# Minibinder mutations at the interface with an HPr domain-containing protein

The target is a bacterial HPr domain-containing protein.

Target sequence: MVKEIMLHSAEDLRQFMYLAMQSVEDIGVHTVEGKIADAKSILGLMALDYNKPVRVVTEDPHFLKQIDRWAE

Starting minibinder sequence: SKEAEFYLRVLPDLARVVAALYREQGREREAEEALRAVEEALRRGREEGDEEPLAEVFMLLMEILWRLAGERNRRNQ

Predicted starting complex, target first:
Amino acid sequence: MVKEIMLHSAEDLRQFMYLAMQSVEDIGVHTVEGKIADAKSILGLMALDYNKPVRVVTEDPHFLKQIDRWAE
Amino acid sequence: SKEAEFYLRVLPDLARVVAALYREQGREREAEEALRAVEEALRRGREEGDEEPLAEVFMLLMEILWRLAGERNRRNQ
């Protein structure tokens, strides 16, 4: 399952990661450049470019609903 | 609380990332200050009931990281 989102601030990223860490499922974040990060890893997340939308890839439908506030 | 648990789990990694970014810029003093602030916040949070330093230091480091990573990404474009 896939959703495209835009994170606009450090607070958005904090909230996004907080929600991701509560999920028992893997949560992948993919960029248009082809980078992939684990949403549960601050090291991976900070290597991504947030000036563009990112694709969230997961099997957790509840998490996908929680991030609708950032959906494009 | 769940927020405190989240801060406790992530703050060590966040500190290492921020310190590494400062050190890449030759800003060793800022890197060391960030690490010391995190050590103190973690200690106070682990002694129970003092979530305020955890939240404060966490958000300060998140703002720094967002700015520094954004600067790196713009340079690479």

All structures and changes in binding are computational predictions, with no measurement to confirm them.

## The surface around target R14 and M21

M59N, in helix 3 of the binder, has lower predicted affinity than the starting design, which remains the parent sequence. M59 lies against target E11 and R14, whereas the shorter, polar asparagine only grazes R14. Binder M62 also loses contact with target I42, while binder V17 gains contact with target M46. Position 59 probably needs enough length to lie alongside the arginine.

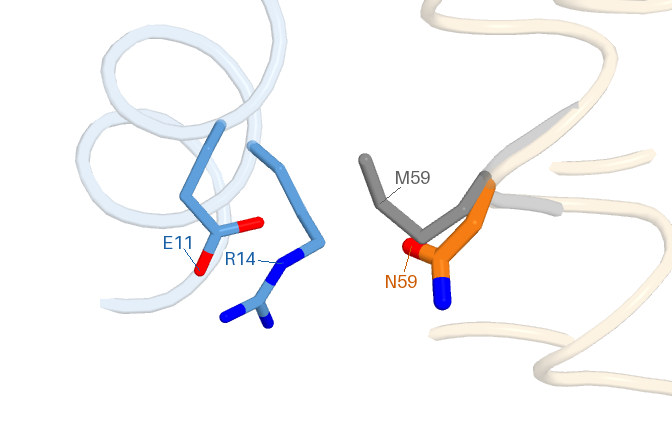
Binder mutation M59N with target E11 and R14, showing the old side chain in gray, the new one in orange and target residues in blue. Each close-up shows one of several predicted models, with close polar atoms joined by dashes; the text follows the consensus of the predictions, so the two can differ.

With M62E, one turn further along helix 3, predicted affinity decreases sharply. M62 sits among target L13, R14 and I42. The mutant cannot be placed reliably on the target, so its contacts are unknown. A likely cause is the cost of burying a carboxylate beside leucine and isoleucine, even with an arginine nearby.

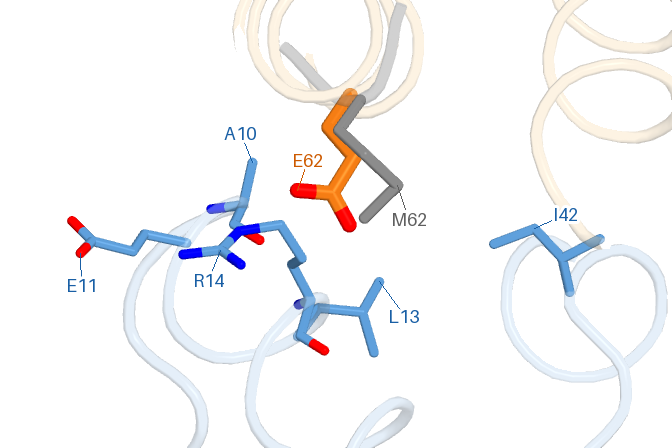
Binder mutation M62E with target A10, E11, L13, R14 and I42.

R9K, in binder helix 1, leaves predicted affinity essentially unchanged, and the parent sequence keeps R9. Both side chains rest against target M21, and the mutant adds a contact between binder V17 and target M46. Arginine and lysine each carry their charge on a flexible hydrocarbon stem, which may be all the methionine requires.

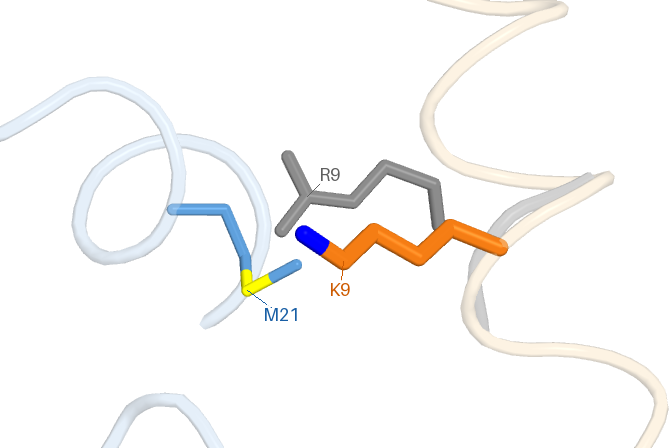
Binder mutation R9K with target M21.

The helix 3 mutant M59K has about the same predicted affinity as the parent sequence and is not carried forward. Lysine gives up the contact with target E11 but still lies along target R14, despite bringing two positive charges close together. Set beside M59N, this suggests that a long side chain matters more here than a neutral one. Binder N73 also loses its contact with target D49.

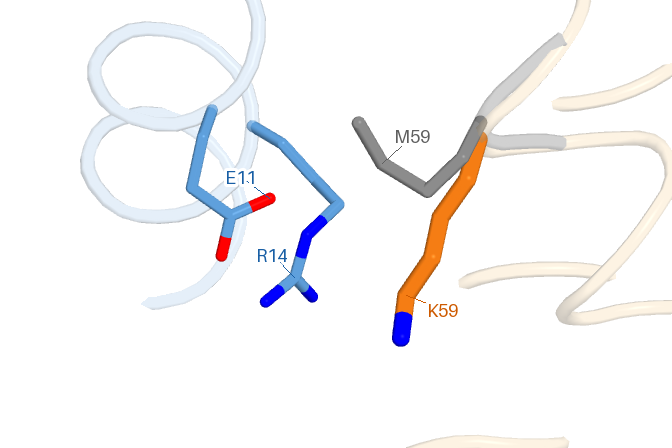
Binder mutation M59K with target E11 and R14.

Predicted affinity increases with Y7E, in binder helix 1, and this mutant becomes the parent sequence. Tyrosine makes only marginal contact with target R14, whereas glutamate forms a salt bridge with it. Binder E3 now forms a salt bridge with the same arginine, binder F6 settles against it, and binder V17 reaches target M46. The gain plausibly comes from surrounding R14 with both complementary charge and nonpolar surface.

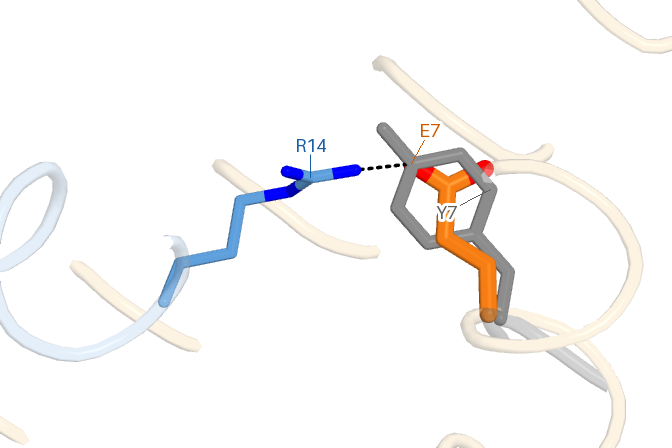
Binder mutation Y7E with target R14.

## The patch between target L7 and Y50

W66V, in binder helix 3, gives much lower predicted affinity than the Y7E parent sequence. The tryptophan spans target loop residues L7, H8, S9 and Y50 as well as the helical A10 and L13. Valine reaches only A10, and binder F6 also loses target R14. Although valine is hydrophobic, it appears far too small to replace the broad indole ring on this patch.

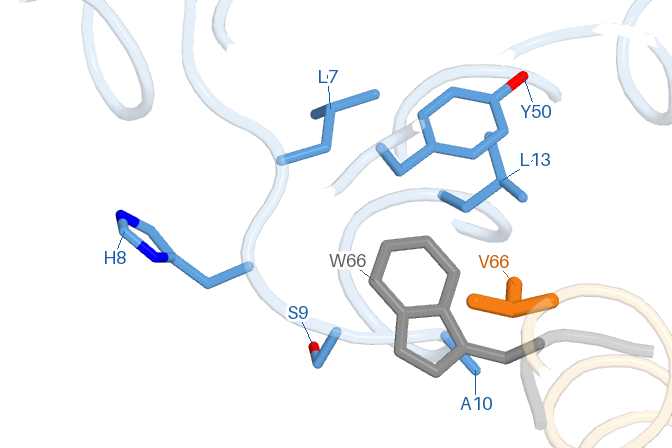
Binder mutation W66V with target L7, H8, S9, A10, L13 and Y50.

## The N-terminal ends of binder helices 1 and 3

Near the start of helix 1, E3W decreases predicted affinity. E3 touches target Y18 and pairs with the charge of target R14. Tryptophan contacts both residues but cannot form the salt bridge. In addition, binder F6 separates from target R14, and binder L14 from target I42. The added aromatic surface apparently does not repay these losses.

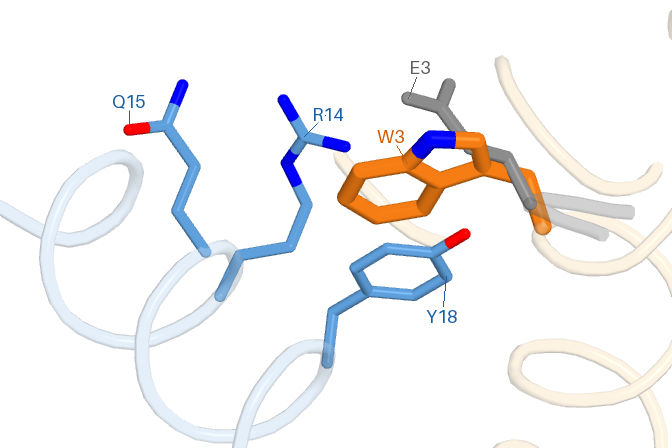
Binder mutation E3W with target R14, Q15 and Y18.

For E3P, at the same position, predicted affinity is lower than for the parent sequence. Proline keeps neither the salt bridge to target R14 nor the contact with target Y18. Binder F6 loses R14 as well, and the salt bridge from binder E7 breaks. This wider effect suggests that position 3 helps hold the arginine where its other partners can reach it.

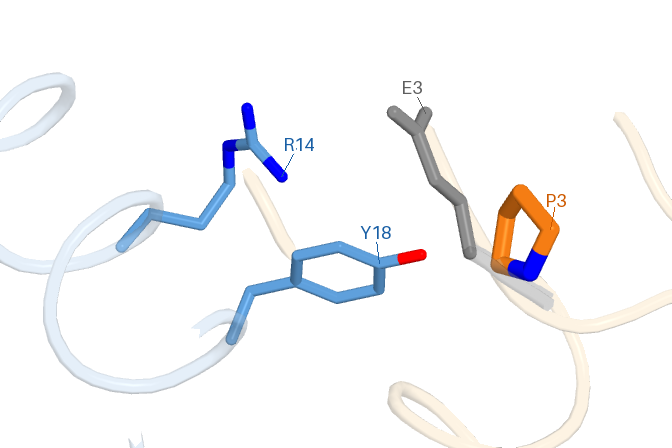
Binder mutation E3P with target R14 and Y18.

P53A, early in helix 3, increases predicted affinity, making Y7E/P53A the parent sequence. Neither proline nor alanine has a persistent contact with the target. The only new feature is that binder E63 comes near the like charge of target E11, so the contacts do not explain the gain. One possibility is that alanine, with its backbone NH and high helix propensity, steadies the helix that carries binder M62 and W66.

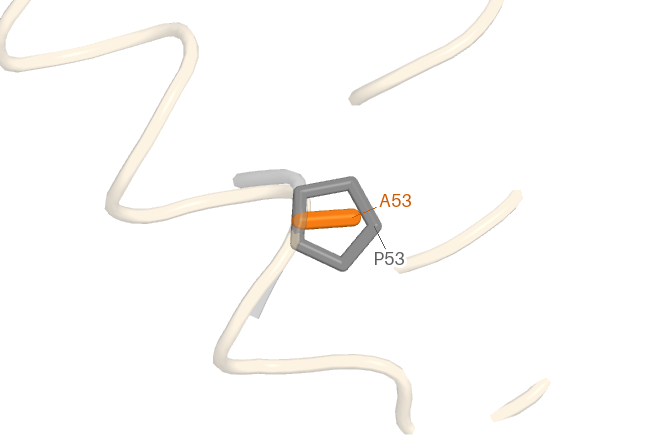
Binder mutation P53A, with no target residue near enough to be drawn.

When E3Y is introduced into helix 1 of this parent sequence, predicted affinity decreases. Like tryptophan, tyrosine lies against target R14 and Y18 but gives up the glutamate's salt bridge. The mutant also gains a contact between binder V10 and target M21. Negative charge again seems more useful at position 3 than an aromatic ring.

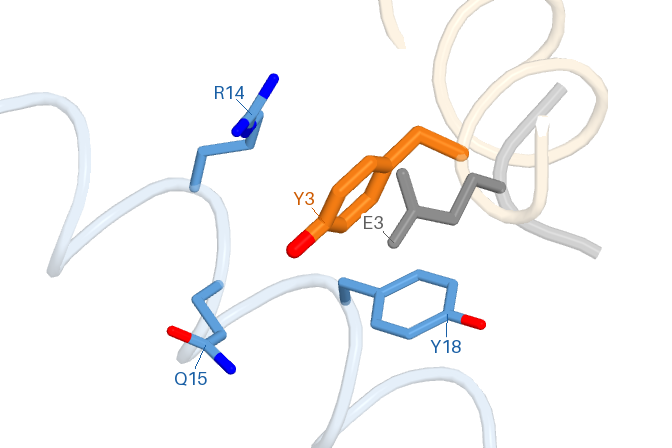
Binder mutation E3Y with target R14, Q15 and Y18.

## The rim around target M46

The helix 1 mutant L21I has lower predicted affinity. L21 touches target M46 in the parent sequence, and isoleucine does not maintain that contact. The two side chains are equal in size and similarly hydrophobic, so shape is the likely cause: isoleucine branches closer to the backbone and is also somewhat less suited to a helix.

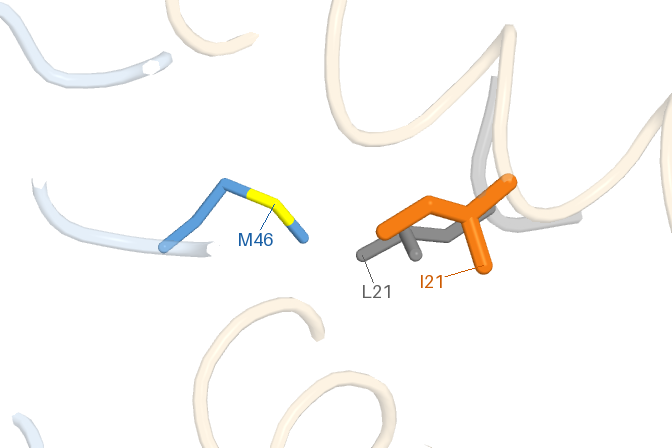
Binder mutation L21I with target M46.

Toward the end of helix 3, R72H decreases predicted affinity. R72 only brushes target M46, and histidine has no lasting contact with the target. So faint an interaction is an incomplete explanation, although the reach or positive charge of arginine may be useful at this edge. Elsewhere, binder V10 gains contact with target M21.

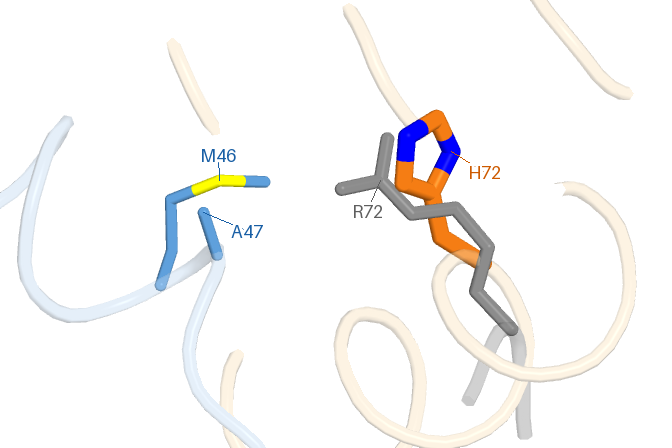
Binder mutation R72H with target M46 and A47.

## Binder helix 1 opposite target R14 and Y18

Predicted affinity holds about level with K2L, and the parent sequence retains K2. The lysine rests against target Y18, which leucine scarcely reaches. Binder E63 also moves away from the like charge of target E11. Either the contact from position 2 contributes little, or the two changes offset each other.

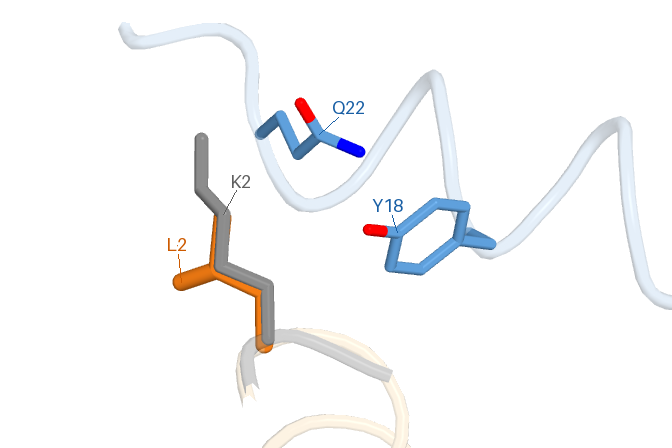
Binder mutation K2L with target Y18 and Q22.

E7S causes a large decrease in predicted affinity. The short, neutral serine loses the salt bridge to target R14 and finds no other partner. Binder F6 loses R14 too, and binder L14 loses target I42. Several other changes fail to compensate: binder V10 meets target M21, binder Q77 hydrogen-bonds to target D49, and binder E63 moves clear of target E11. Together with Y7E, this points to the carboxylate, more than the removal of a bulky ring, as the benefit at position 7.

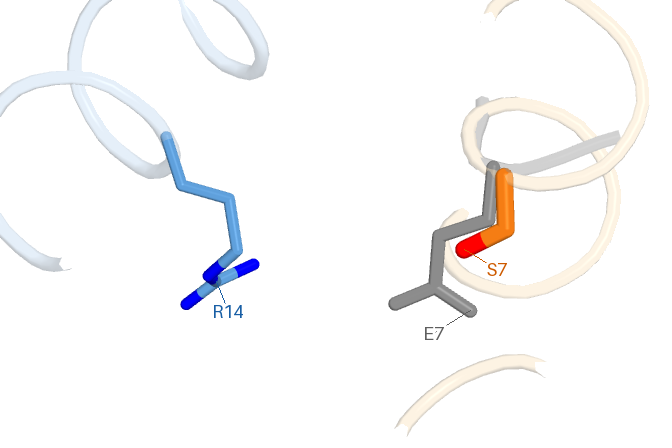
Binder mutation E7S with target R14.

E3W, this time made in the Y7E/P53A parent sequence, gives lower predicted affinity. Tryptophan spreads over target R14, Q15 and Y18, but the E3 salt bridge disappears, as does the contact of binder F6 with R14. Binder E63 is also no longer close to target E11. The agreement between the two backgrounds suggests that covering more surface here does not substitute for charge pairing.

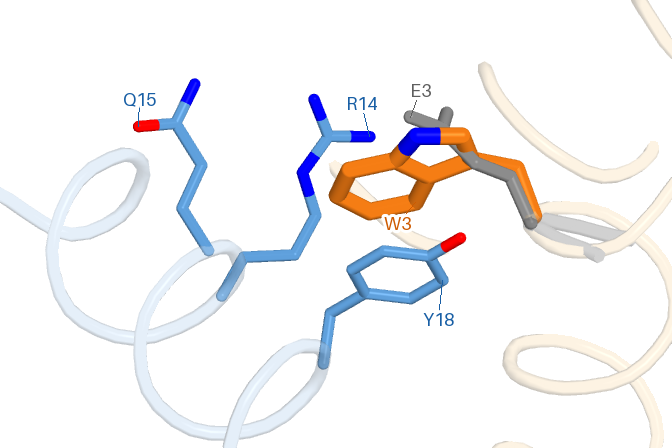
Binder mutation E3W with target R14, Q15 and Y18.

## Binder helix 3 opposite target M46 to N51

With G70K, predicted affinity is lower. G70 has no regular partner on the target, whereas lysine forms a hydrogen bond to N51 in a target loop. At the far end of the interface, binder K2 loses target Y18. The local contacts do not account for the decrease, though an exposed hydrogen bond often adds little because water competes for both partners.

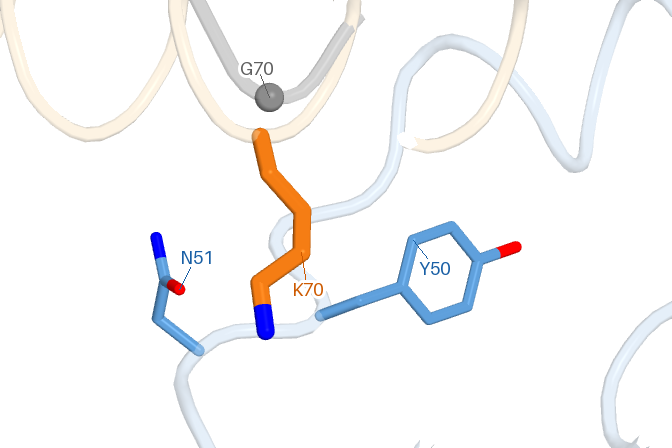
Binder mutation G70K with target Y50 and N51.

The L65A mutant has higher predicted affinity, and the parent sequence becomes Y7E/P53A/L65A. L65 contacts target I42 and M46, while alanine keeps only M46. Binder M62 now takes up the contact with I42, and binder R72 forms a hydrogen bond to the backbone of M46, although binder L21 no longer touches that residue. The smaller side chain may let helix 3 settle into a better fit against the target.

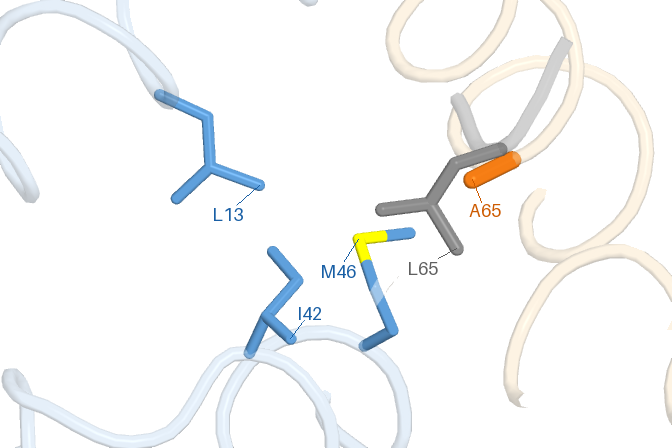
Binder mutation L65A with target L13, I42 and M46.

N73D makes no appreciable difference to predicted affinity and is not retained. Asparagine and aspartate are nearly identical in shape, and both lie against target D49, but aspartate places one negative charge beside another. Solvent may screen that repulsion at this edge of the interface.

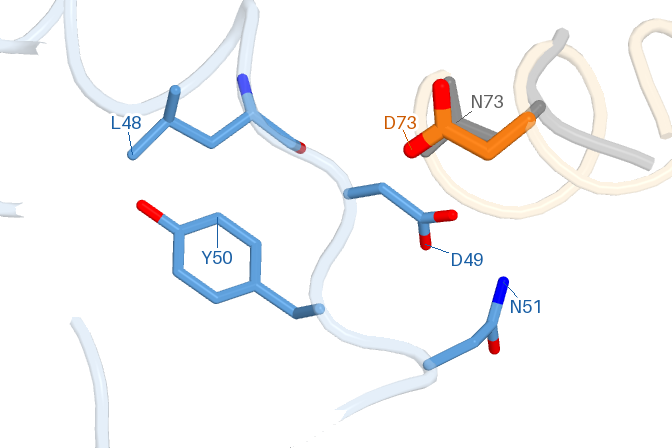
Binder mutation N73D with target L48, D49, Y50 and N51.

## The interface as a whole

The highest-ranked design is Y7E/P53A/L65A. Its predicted affinity is much higher than that of the starting design, and its interface is modelled with confidence.

Final minibinder sequence: SKEAEFELRVLPDLARVVAALYREQGREREAEEALRAVEEALRRGREEGDEEALAEVFMLLMEIAWRLAGERNRRNQ

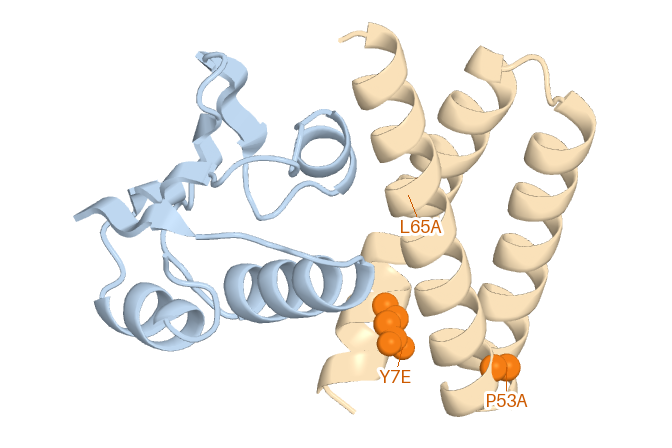
The whole final complex, with the target in pale blue, the binder in pale orange and the side chains changed by Y7E/P53A/L65A as orange spheres.

The predictions favor a binder that anchors helix 3 with large hydrophobic side chains: W66 across the target patch formed by L7 to A10, L13 and Y50, and M62 among target L13, R14 and I42. On helix 1, binder F6, V10, L14 and V17 extend the nonpolar surface over target M17, Y18, M21, I42, L43 and M46, although no mutant tests these positions.

Around target R14, the predictions favor glutamate at binder position 7 and a long side chain at position 59. Glutamate is also preferred at position 3, although in the final model it touches only target Y18 and E7 alone forms the salt bridge. Near target M46, the preferred binder residues are a small alanine at 65, arginine at 72 and, at least while L65 is present, leucine over isoleucine at 21. Away from the target, alanine is favored over proline at 53. Binder positions 2, 9 and 73 tolerate the mutations tried.

For predicted affinity, the binder changes most to be avoided are a negative charge at 62, a small side chain at 66 and loss of the carboxylate at 7. Aromatic residues or proline at 3, asparagine at 59, histidine at 72 and lysine at 70 are also disfavored, even where they add a contact of their own.